Designing an antibody against a HigA2-like helix-turn-helix domain

The antibody in this study covers a mostly helical surface on a HigA2-like helix-turn-helix domain-containing protein from Azospirillum. A tryptophan, leucines and alanines form a hydrophobic patch there, with acidic side chains along its edges. All structures and binding outcomes here are model predictions, and none is an experimental finding.

The target sequence is: METFEAVGDPGLLHQKNALAGWIALIAEDRGLGAEEIAPIAEIDRELAAAILGGTVMGVPLSVLDRTLRTLENRPH

The starting heavy and light variable domains are: VH: QVQLKESGPGLVAPSQSLSITCTVSGLSLTNSTINWVRQPPGKGLEWLGMIDFDGDTSYNSTLKSRLSISKDNSKSQIFLKMNSLQTIDDARYYCVRSRGNLPVLMYWGQGTLVTVSA VL: QAVVTQESALTTSPGETVTLTCRSSTGAITEDDDVNWVQEKPDHLFTGLIGALGRRFPGVPARFSGSLIGDKAALTITGAQTEDEAIYFCALYSDSRWVFGGGTKLTVL

Predicted starting complex, target first:
Amino acid sequence: METFEAVGDPGLLHQKNALAGWIALIAEDRGLGAEEIAPIAEIDRELAAAILGGTVMGVPLSVLDRTLRTLENRPH
Amino acid sequence: QVQLKESGPGLVAPSQSLSITCTVSGLSLTNSTINWVRQPPGKGLEWLGMIDFDGDTSYNSTLKSRLSISKDNSKSQIFLKMNSLQTIDDARYYCVRSRGNLPVLMYWGQGTLVTVSA
Amino acid sequence: QAVVTQESALTTSPGETVTLTCRSSTGAITEDDDVNWVQEKPDHLFTGLIGALGRRFPGVPARFSGSLIGDKAALTITGAQTEDEAIYFCALYSDSRWVFGGGTKLTVL
């Protein structure tokens, strides 16, 4: 049974999806996959793959934000 | 790297149809959303429509009766067709790529000039 | 259909901070909207600057920032440079559609 908060919070899901989209865009721009992102952002490979694939409903916003900031600050 | 290149007819007679091809290199169309945008000489930008990575389309409401966007993933090509051209349709036409459904206008082609000779 | 309005022209000098604004006819621009800023330089060279969530695209100089000010979206250039002389368009994404503003011509010096 889905809770109303999980389905009815479009602002949070929109923000998570946008952050994941940015992570994926930067990764694509740099030729990085989950194997390269995982150590950079200090997350496991499965989580990196989920972020790159856009499956982020269960991922904390803080993890997405930190991952993106880490990628933005790393020289290409 | 990532490149988008528009190829069109250059010159089109009034009342005829326009066909422009956007060829994408350096990435897959299966995770690309492609927007079409035009700029008439000396004027601003006008969004025409888009095709997302799933093949769903959306169009500028004032132009939608004259527009069709399609793609061929295997050829990395996106097609814009516009019917019933008039001189008001003189413009440089651009394709613009974003990854997935992220609403960003990051990668721009160089544009192709279309002139409707009257 | 939304109309997106920008200043027609602004003038600044090297080193100054300048802010360009973008307003929607349909109401306030909020954090739920996806505003982009795009730069046009001669000859017809378009470069994305700011995308969703007000974030800079890779490679865009840090002097460019996107924000919300009151009911408007804003592009701020902190310490404008002569190469920033260009036309700047905002674009609003809503309901699977983009609407461009009319563009602001920024003159530096």
């Amino acid at each position: 049974m889905e809770t109303f908060e999980a389905v009815g919070d479009p602002g949070l899901l929109h923000q998570k999806n946008a952050l994941a989209g940015w992570i994926a865009l930067i990764a694509e721009d740099r030729g990085l996959g989950a194997e390269e992102i995982a150590p950079i952002a200090e997350i496991d490979r499965e989580l990196a793959a989920a972020i790159l694939g856009g499956t982020v409903m269960g991922v904390p916003l803080s993890v997405l934000d930190r991952t993106l900031r880490t990628l933005e600050n790393r020289p290409h | 790297q990532v490149q988008l290149k528009e190829s069109g007819p250059g010159l089109v007679a009034p009342s005829q149809s326009l066909s422009i091809t956007c060829t994408v290199s350096g990435l897959s169309l299966t995770n690309s959303t492609i927007n079409w945008v035009r700029q008439p000489p000396g004027k601003g930008l006008e969004w025409l429509g888009m095709i997302d990575f799933d093949g769903d389309t959306s169009y500028n409401s004032t132009l939608k009766s004259r527009l069709s966007i399609s793609k061929d993933n295997s050829k990395s090509q996106i097609f814009l067709k516009m019917n019933s051209l008039q001189t008001i349709d003189d413009a440089r036409y651009y394709c613009v790529r974003s990854r997935g459904n992220l609403p960003v206008l990051m990668y721009w082609g160089q544009g192709t000039l279309v002139t409707v000779s009257a | 259909q939304a109309v997106v309005t920008q200043e027609s022209a602004l003038t600044t000098s090297p080193g100054e901070t300048v802010t360009l604004t973008c307003r929607s006819s349909t109401g306030a621009i909020t954090e739920d909207d996806d505003v982009n800023w795009v730069q046009e330089k001669p000859d017809h060279l378009f470069t994305g600057l700011i995308g969703a969530l007000g974030r800079r695209f890779p490679g865009v100089p840090a002097r460019f920032s996107g924000s919300l000010i009151g009911d408007k979206a804003a592009l701020t250039i902190t310490g404008a440079q002569t190469e920033d002389e260009a036309i700047y368009f905002c674009a609003l994404y809503s309901d699977s559609r983009w609407v461009f503003g009319g563009g602001t011509k920024l003159t530096v010096l």

Numbering runs sequentially along each chain, without an antibody numbering scheme. Antibody residues are marked heavy or light, and the rest belong to the target.

At the outset, the heavy CDR3 loop lies across the target from Ala18 to Glu28. The light CDR2 loop gathers around Trp22 and reaches a second helical stretch at Leu68, while light Asp34 hydrogen-bonds to His14. Each step makes one replacement in the template, meaning the best design so far, and is compared with it.

The first step changes light arginine 55 to isoleucine, and the design ranks about the same. The arginine rests against Trp22 and Leu68 and forms salt bridges with Asp65 and Glu72, whereas isoleucine keeps only Trp22. The arginine also sits near the target's Arg69, so repulsion may offset some of its attraction. The template is unchanged.

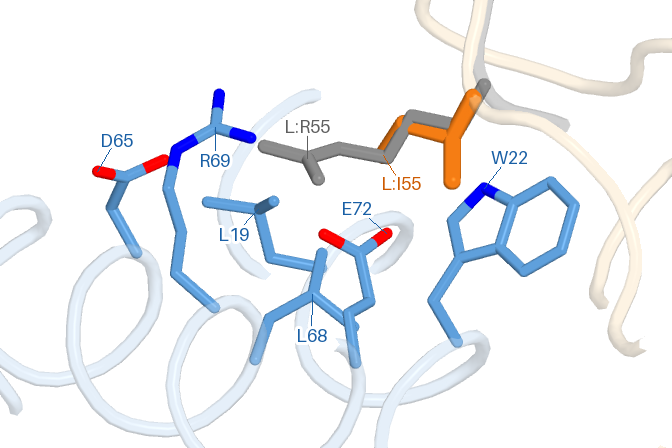
Light arginine 55 to isoleucine near Trp22, Asp65, Leu68 and Glu72, with the old side chain in gray, the new one in orange and target residues in blue. In every panel, a dashed line is a polar contact in that particular model; the discussion ignores those that don't recur across predictions.

Changing heavy arginine 97 to histidine is predicted to make binding worse. The arginine forms a salt bridge with Glu28, while histidine, shorter and mostly uncharged at neutral pH, makes no lasting contact. Losing that charge pair is the likely cost, and the arginine stays.

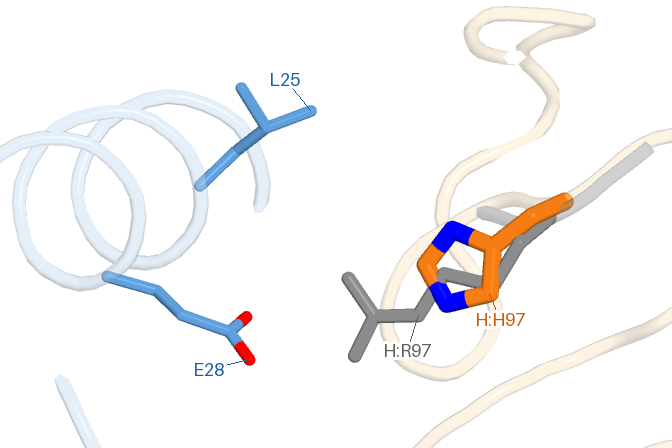
Heavy arginine 97 to histidine, with the target's Leu25 and Glu28.

Next, heavy valine 104 to isoleucine leaves the ranking essentially level. Both branched hydrophobic side chains lean on Trp22. There seems to be room for the extra carbon but little reward for it, so the template keeps valine.

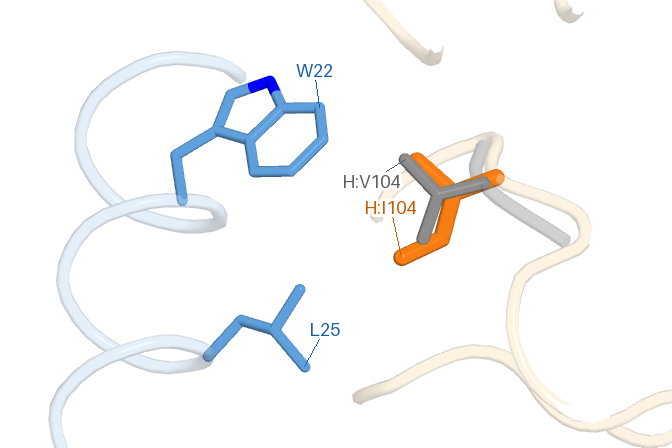
Heavy valine 104 to isoleucine beside the target's Trp22 and Leu25.

Replacing light serine 96 with aspartate is expected neither to help nor to hurt, and is not kept. Neither residue holds a contact with the target from this CDR3 position, so the new charge has no evident partner. Elsewhere, heavy Leu27 settles against Glu28.

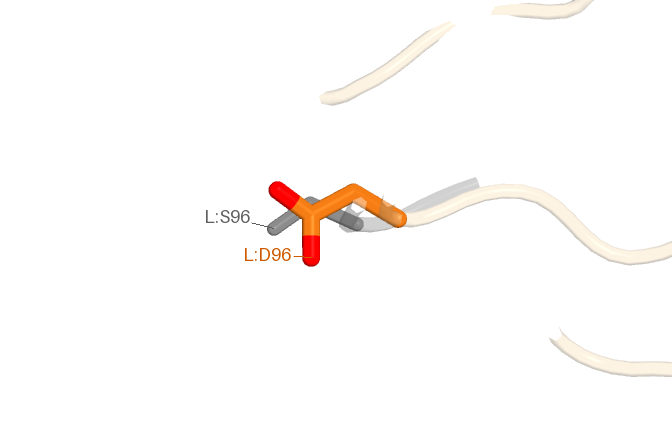
Light serine 96 to aspartate, with no target residue close enough to draw.

With heavy leucine 102 changed to glycine, the design is less likely to bind, by the model. The leucine fits against Ala18, Gly21 and Trp22, where the small alanine and glycine leave space for a bulky side chain on the helix. Glycine fills none of that space, and heavy Val104 loses its hold on Trp22 too, perhaps because the loop becomes more flexible. Leucine remains.

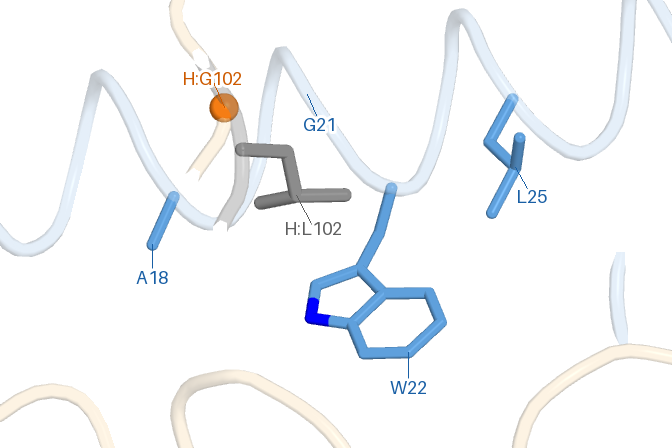
Heavy leucine 102 to glycine, facing Ala18, Gly21, Trp22 and Leu25.

Light aspartate 32 to asparagine ranks on a par with the template. The aspartate only grazes Gly11 and His14, while asparagine gains a backbone hydrogen bond with His14, and heavy Leu27 again meets Glu28. A hydrogen bond at the rim competes with water, which may be why it adds so little. The replacement is set aside.

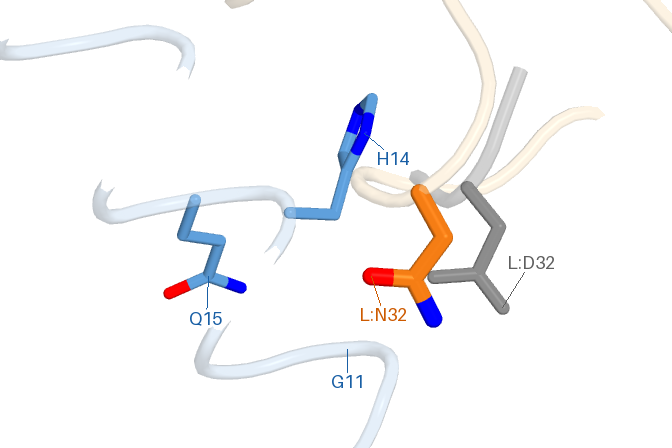
Light aspartate 32 to asparagine near the target's Gly11, His14 and Gln15.

The next step takes light arginine 56 to tryptophan, with no real change in predicted binding. The arginine just brushes Trp22, and the new ring lies against the target's Arg74 instead. Aromatic rings can pair well with arginine, but this peripheral contact apparently counts for little, and the template stands.

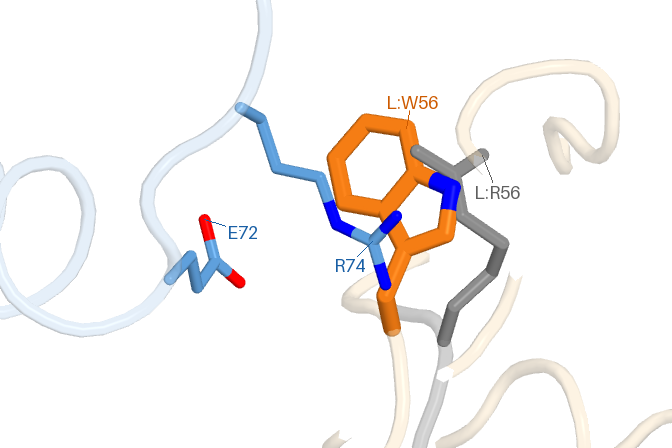
Light arginine 56 to tryptophan, with the target's Glu72 and Arg74.

Heavy arginine 97 to asparagine ranks worse and is dropped. The salt bridge with Glu28 disappears, and nothing takes its place. Asparagine can form hydrogen bonds, but like histidine it lacks arginine's reach and dependable positive charge, which this position seems to need.

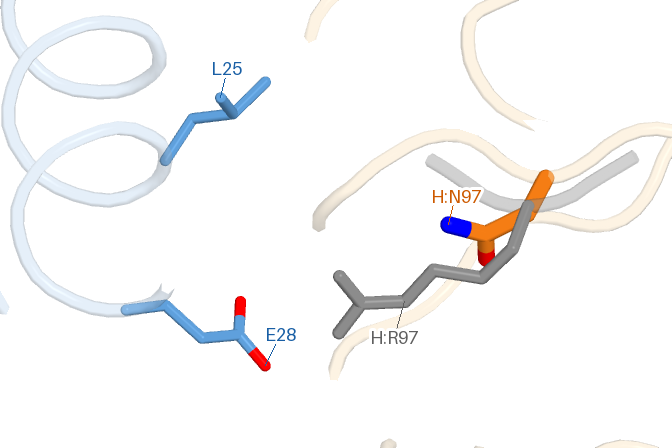
Heavy arginine 97 to asparagine near the target's Leu25 and Glu28.

Turning heavy tyrosine 107 into phenylalanine makes little difference to the ranking. Removing the hydroxyl ends a marginal contact with Asp29. Heavy Leu27 moves against Glu28, while heavy Arg99 stops packing on that residue but keeps its salt bridge. The hydroxyl looks dispensable, though with no gain the tyrosine stays.

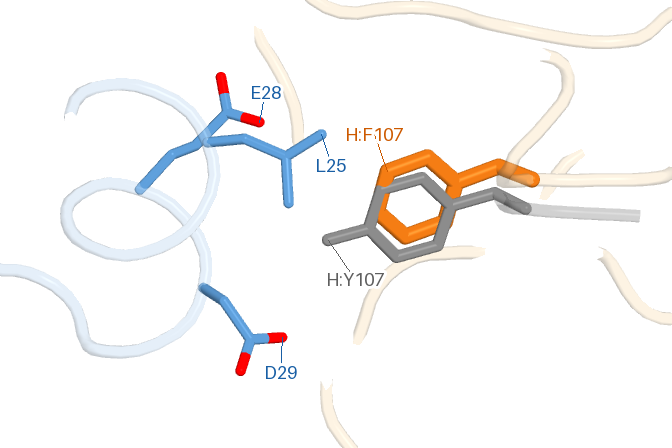
Heavy tyrosine 107 to phenylalanine, with Leu25, Glu28 and Asp29.

When light arginine 56 becomes serine, the design is about as likely to bind as before, by the model. Both residues only skim Trp22, suggesting that neither length nor charge matters much here. The template carries on unchanged.

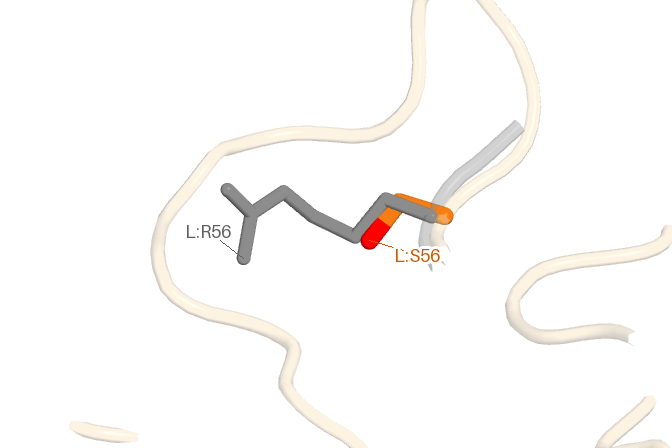
Light arginine 56 to serine, with no target residue near enough to show.

Light arginine 56 to isoleucine also ranks level and is not adopted. The faint touch on Trp22 persists, and heavy Leu27 picks up Glu28. Charged, aromatic, small polar and branched side chains all fare alike here, as one would expect at the fringe of an interface.

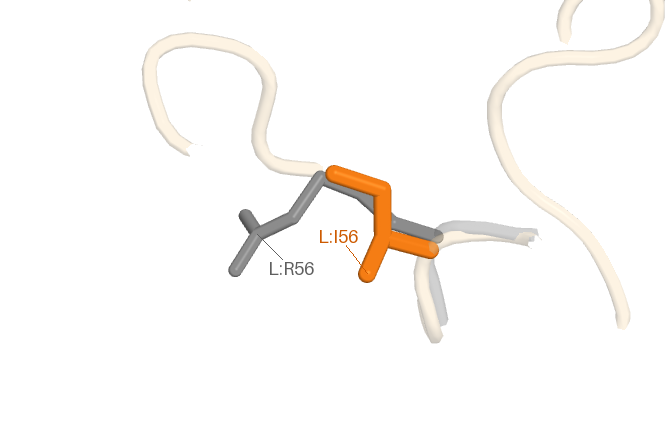
Light arginine 56 to isoleucine, with no target residue within drawing range.

Changing light arginine 55 to methionine is predicted to leave binding much as it is. Methionine preserves the packing on Trp22 and Leu68 and lies against Glu72, but cannot form the salt bridges. Heavy Leu27 meets Glu28 here as well. Together with the isoleucine result, this suggests the charge is optional, though the template retains arginine.

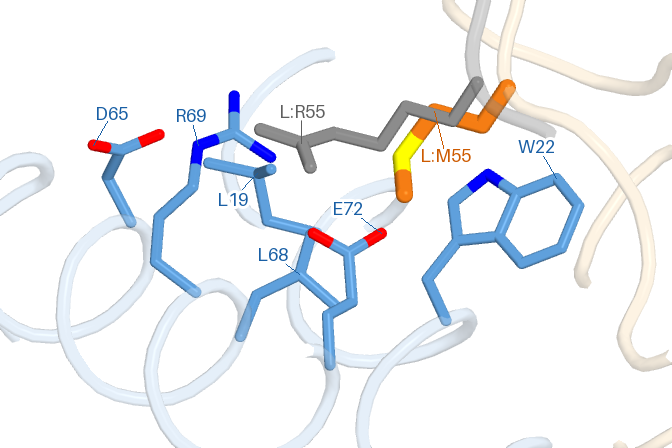
Light arginine 55 to methionine among Trp22, Asp65, Leu68, Arg69 and Glu72.

Light phenylalanine 57 to isoleucine is predicted to bind better, and this design becomes the template. Both side chains press on Trp22. Elsewhere, heavy Leu27 gains Glu28 and light Arg55 loses its salt bridge with Asp65. These shifts do not explain the gain, especially as the Leu27 contact also appears in neutral steps. A compact side chain may simply fit better beside the tryptophan than a second ring does.

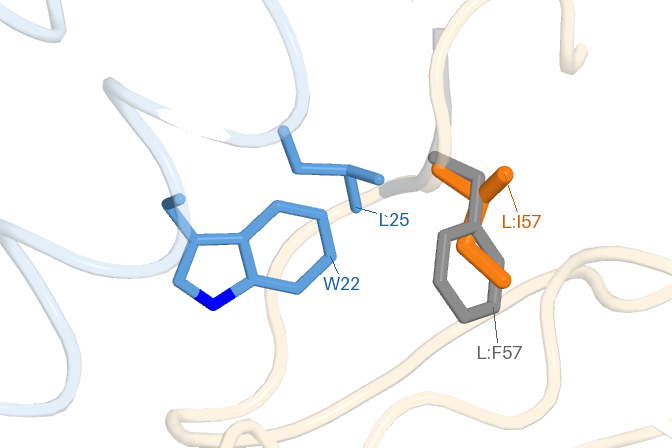
Light phenylalanine 57 to isoleucine beside the target's Trp22 and Leu25.

On this template, heavy arginine 99 to glycine ranks far worse. The arginine does double duty, lying along Ala24, Leu25 and Glu28 while its charged tip pairs with Glu28. Glycine loses all of this. Heavy Val104 reaches Leu25 and light Asp32 gains a backbone hydrogen bond with His14, but these evidently cannot compensate. Losing packing and charge together probably explains the size of the drop, and the arginine stays.

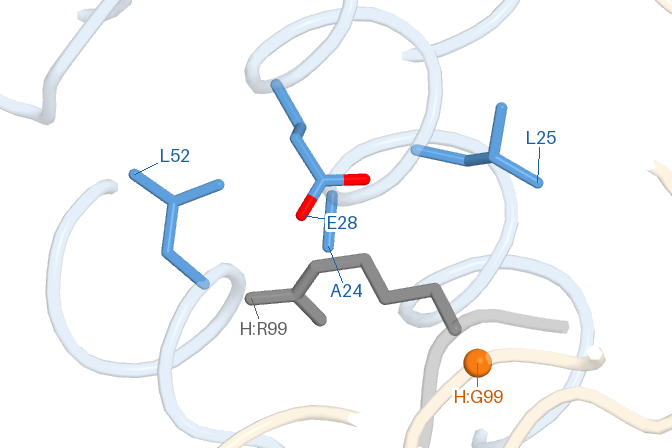
Heavy arginine 99 to glycine, with Ala24, Leu25, Glu28 and Leu52.

Replacing heavy methionine 106 with glutamine is expected to help, and it joins light Ile57 in the template. Glutamine is similar in length to methionine and still rests on Leu25, but ends in a polar amide. Light Pro58 now lies against Leu25 and Asp29, so the benefit may come from the light chain settling closer to the helix. A polar tip may also suit a spot bordered by acidic residues.

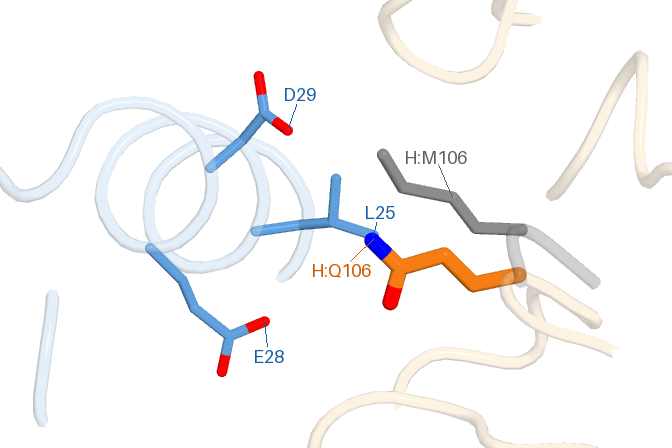
Heavy methionine 106 to glutamine near Leu25, Glu28 and Asp29.

Heavy arginine 97 to histidine, now made in the updated template, is again expected to hurt. The salt bridge with Glu28 goes, heavy Leu27 slips off that residue, and light Arg55 comes close to the like-charged Arg69. The preference for arginine appears to hold despite the changes nearby, and the template is kept.

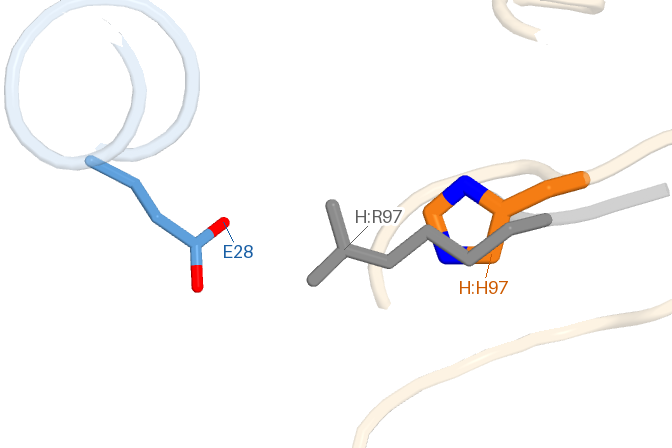
Heavy arginine 97 to histidine in the updated template, with the target's Glu28.

The best design overall carries light phenylalanine 57 to isoleucine and heavy methionine 106 to glutamine. It ranks far better than the start, and its predicted interface is confident. In it, the salt bridge from light Arg55 to Asp65 is back, and light Asp32 sits near the like-charged Glu5.

Its sequence is: VH: QVQLKESGPGLVAPSQSLSITCTVSGLSLTNSTINWVRQPPGKGLEWLGMIDFDGDTSYNSTLKSRLSISKDNSKSQIFLKMNSLQTIDDARYYCVRSRGNLPVLQYWGQGTLVTVSA VL: QAVVTQESALTTSPGETVTLTCRSSTGAITEDDDVNWVQEKPDHLFTGLIGALGRRIPGVPARFSGSLIGDKAALTITGAQTEDEAIYFCALYSDSRWVFGGGTKLTVL

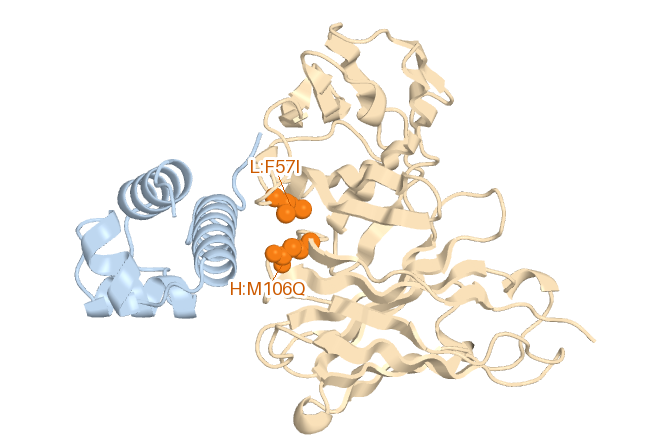
The whole final complex, with the target in pale blue, the antibody in pale orange and the side chains that differ from the start as orange spheres.

Against this target, the predictions favor long, positively charged side chains at heavy 97 and 99, both paired with Glu28, and a hydrophobic side chain at heavy 102 to cover Ala18, Gly21 and Trp22. Around Trp22 they favor isoleucine over phenylalanine at light 57 and accept valine or isoleucine at heavy 104. Beside Leu25 they prefer glutamine to methionine at heavy 106.

Light Asp34, Ala52 and Leu53 also hold contacts, with His14, Trp22 and the Ala18–Leu19 pair respectively, but their importance is untested. Light 55 accepts charged or hydrophobic residues that keep touching Trp22, while light 32, 56 and 96 and heavy 107 seem indifferent to the replacements tried. The predictions argue against shorter, neutral residues at heavy 97, against glycine at heavy 102 and, most strongly, against glycine at heavy 99.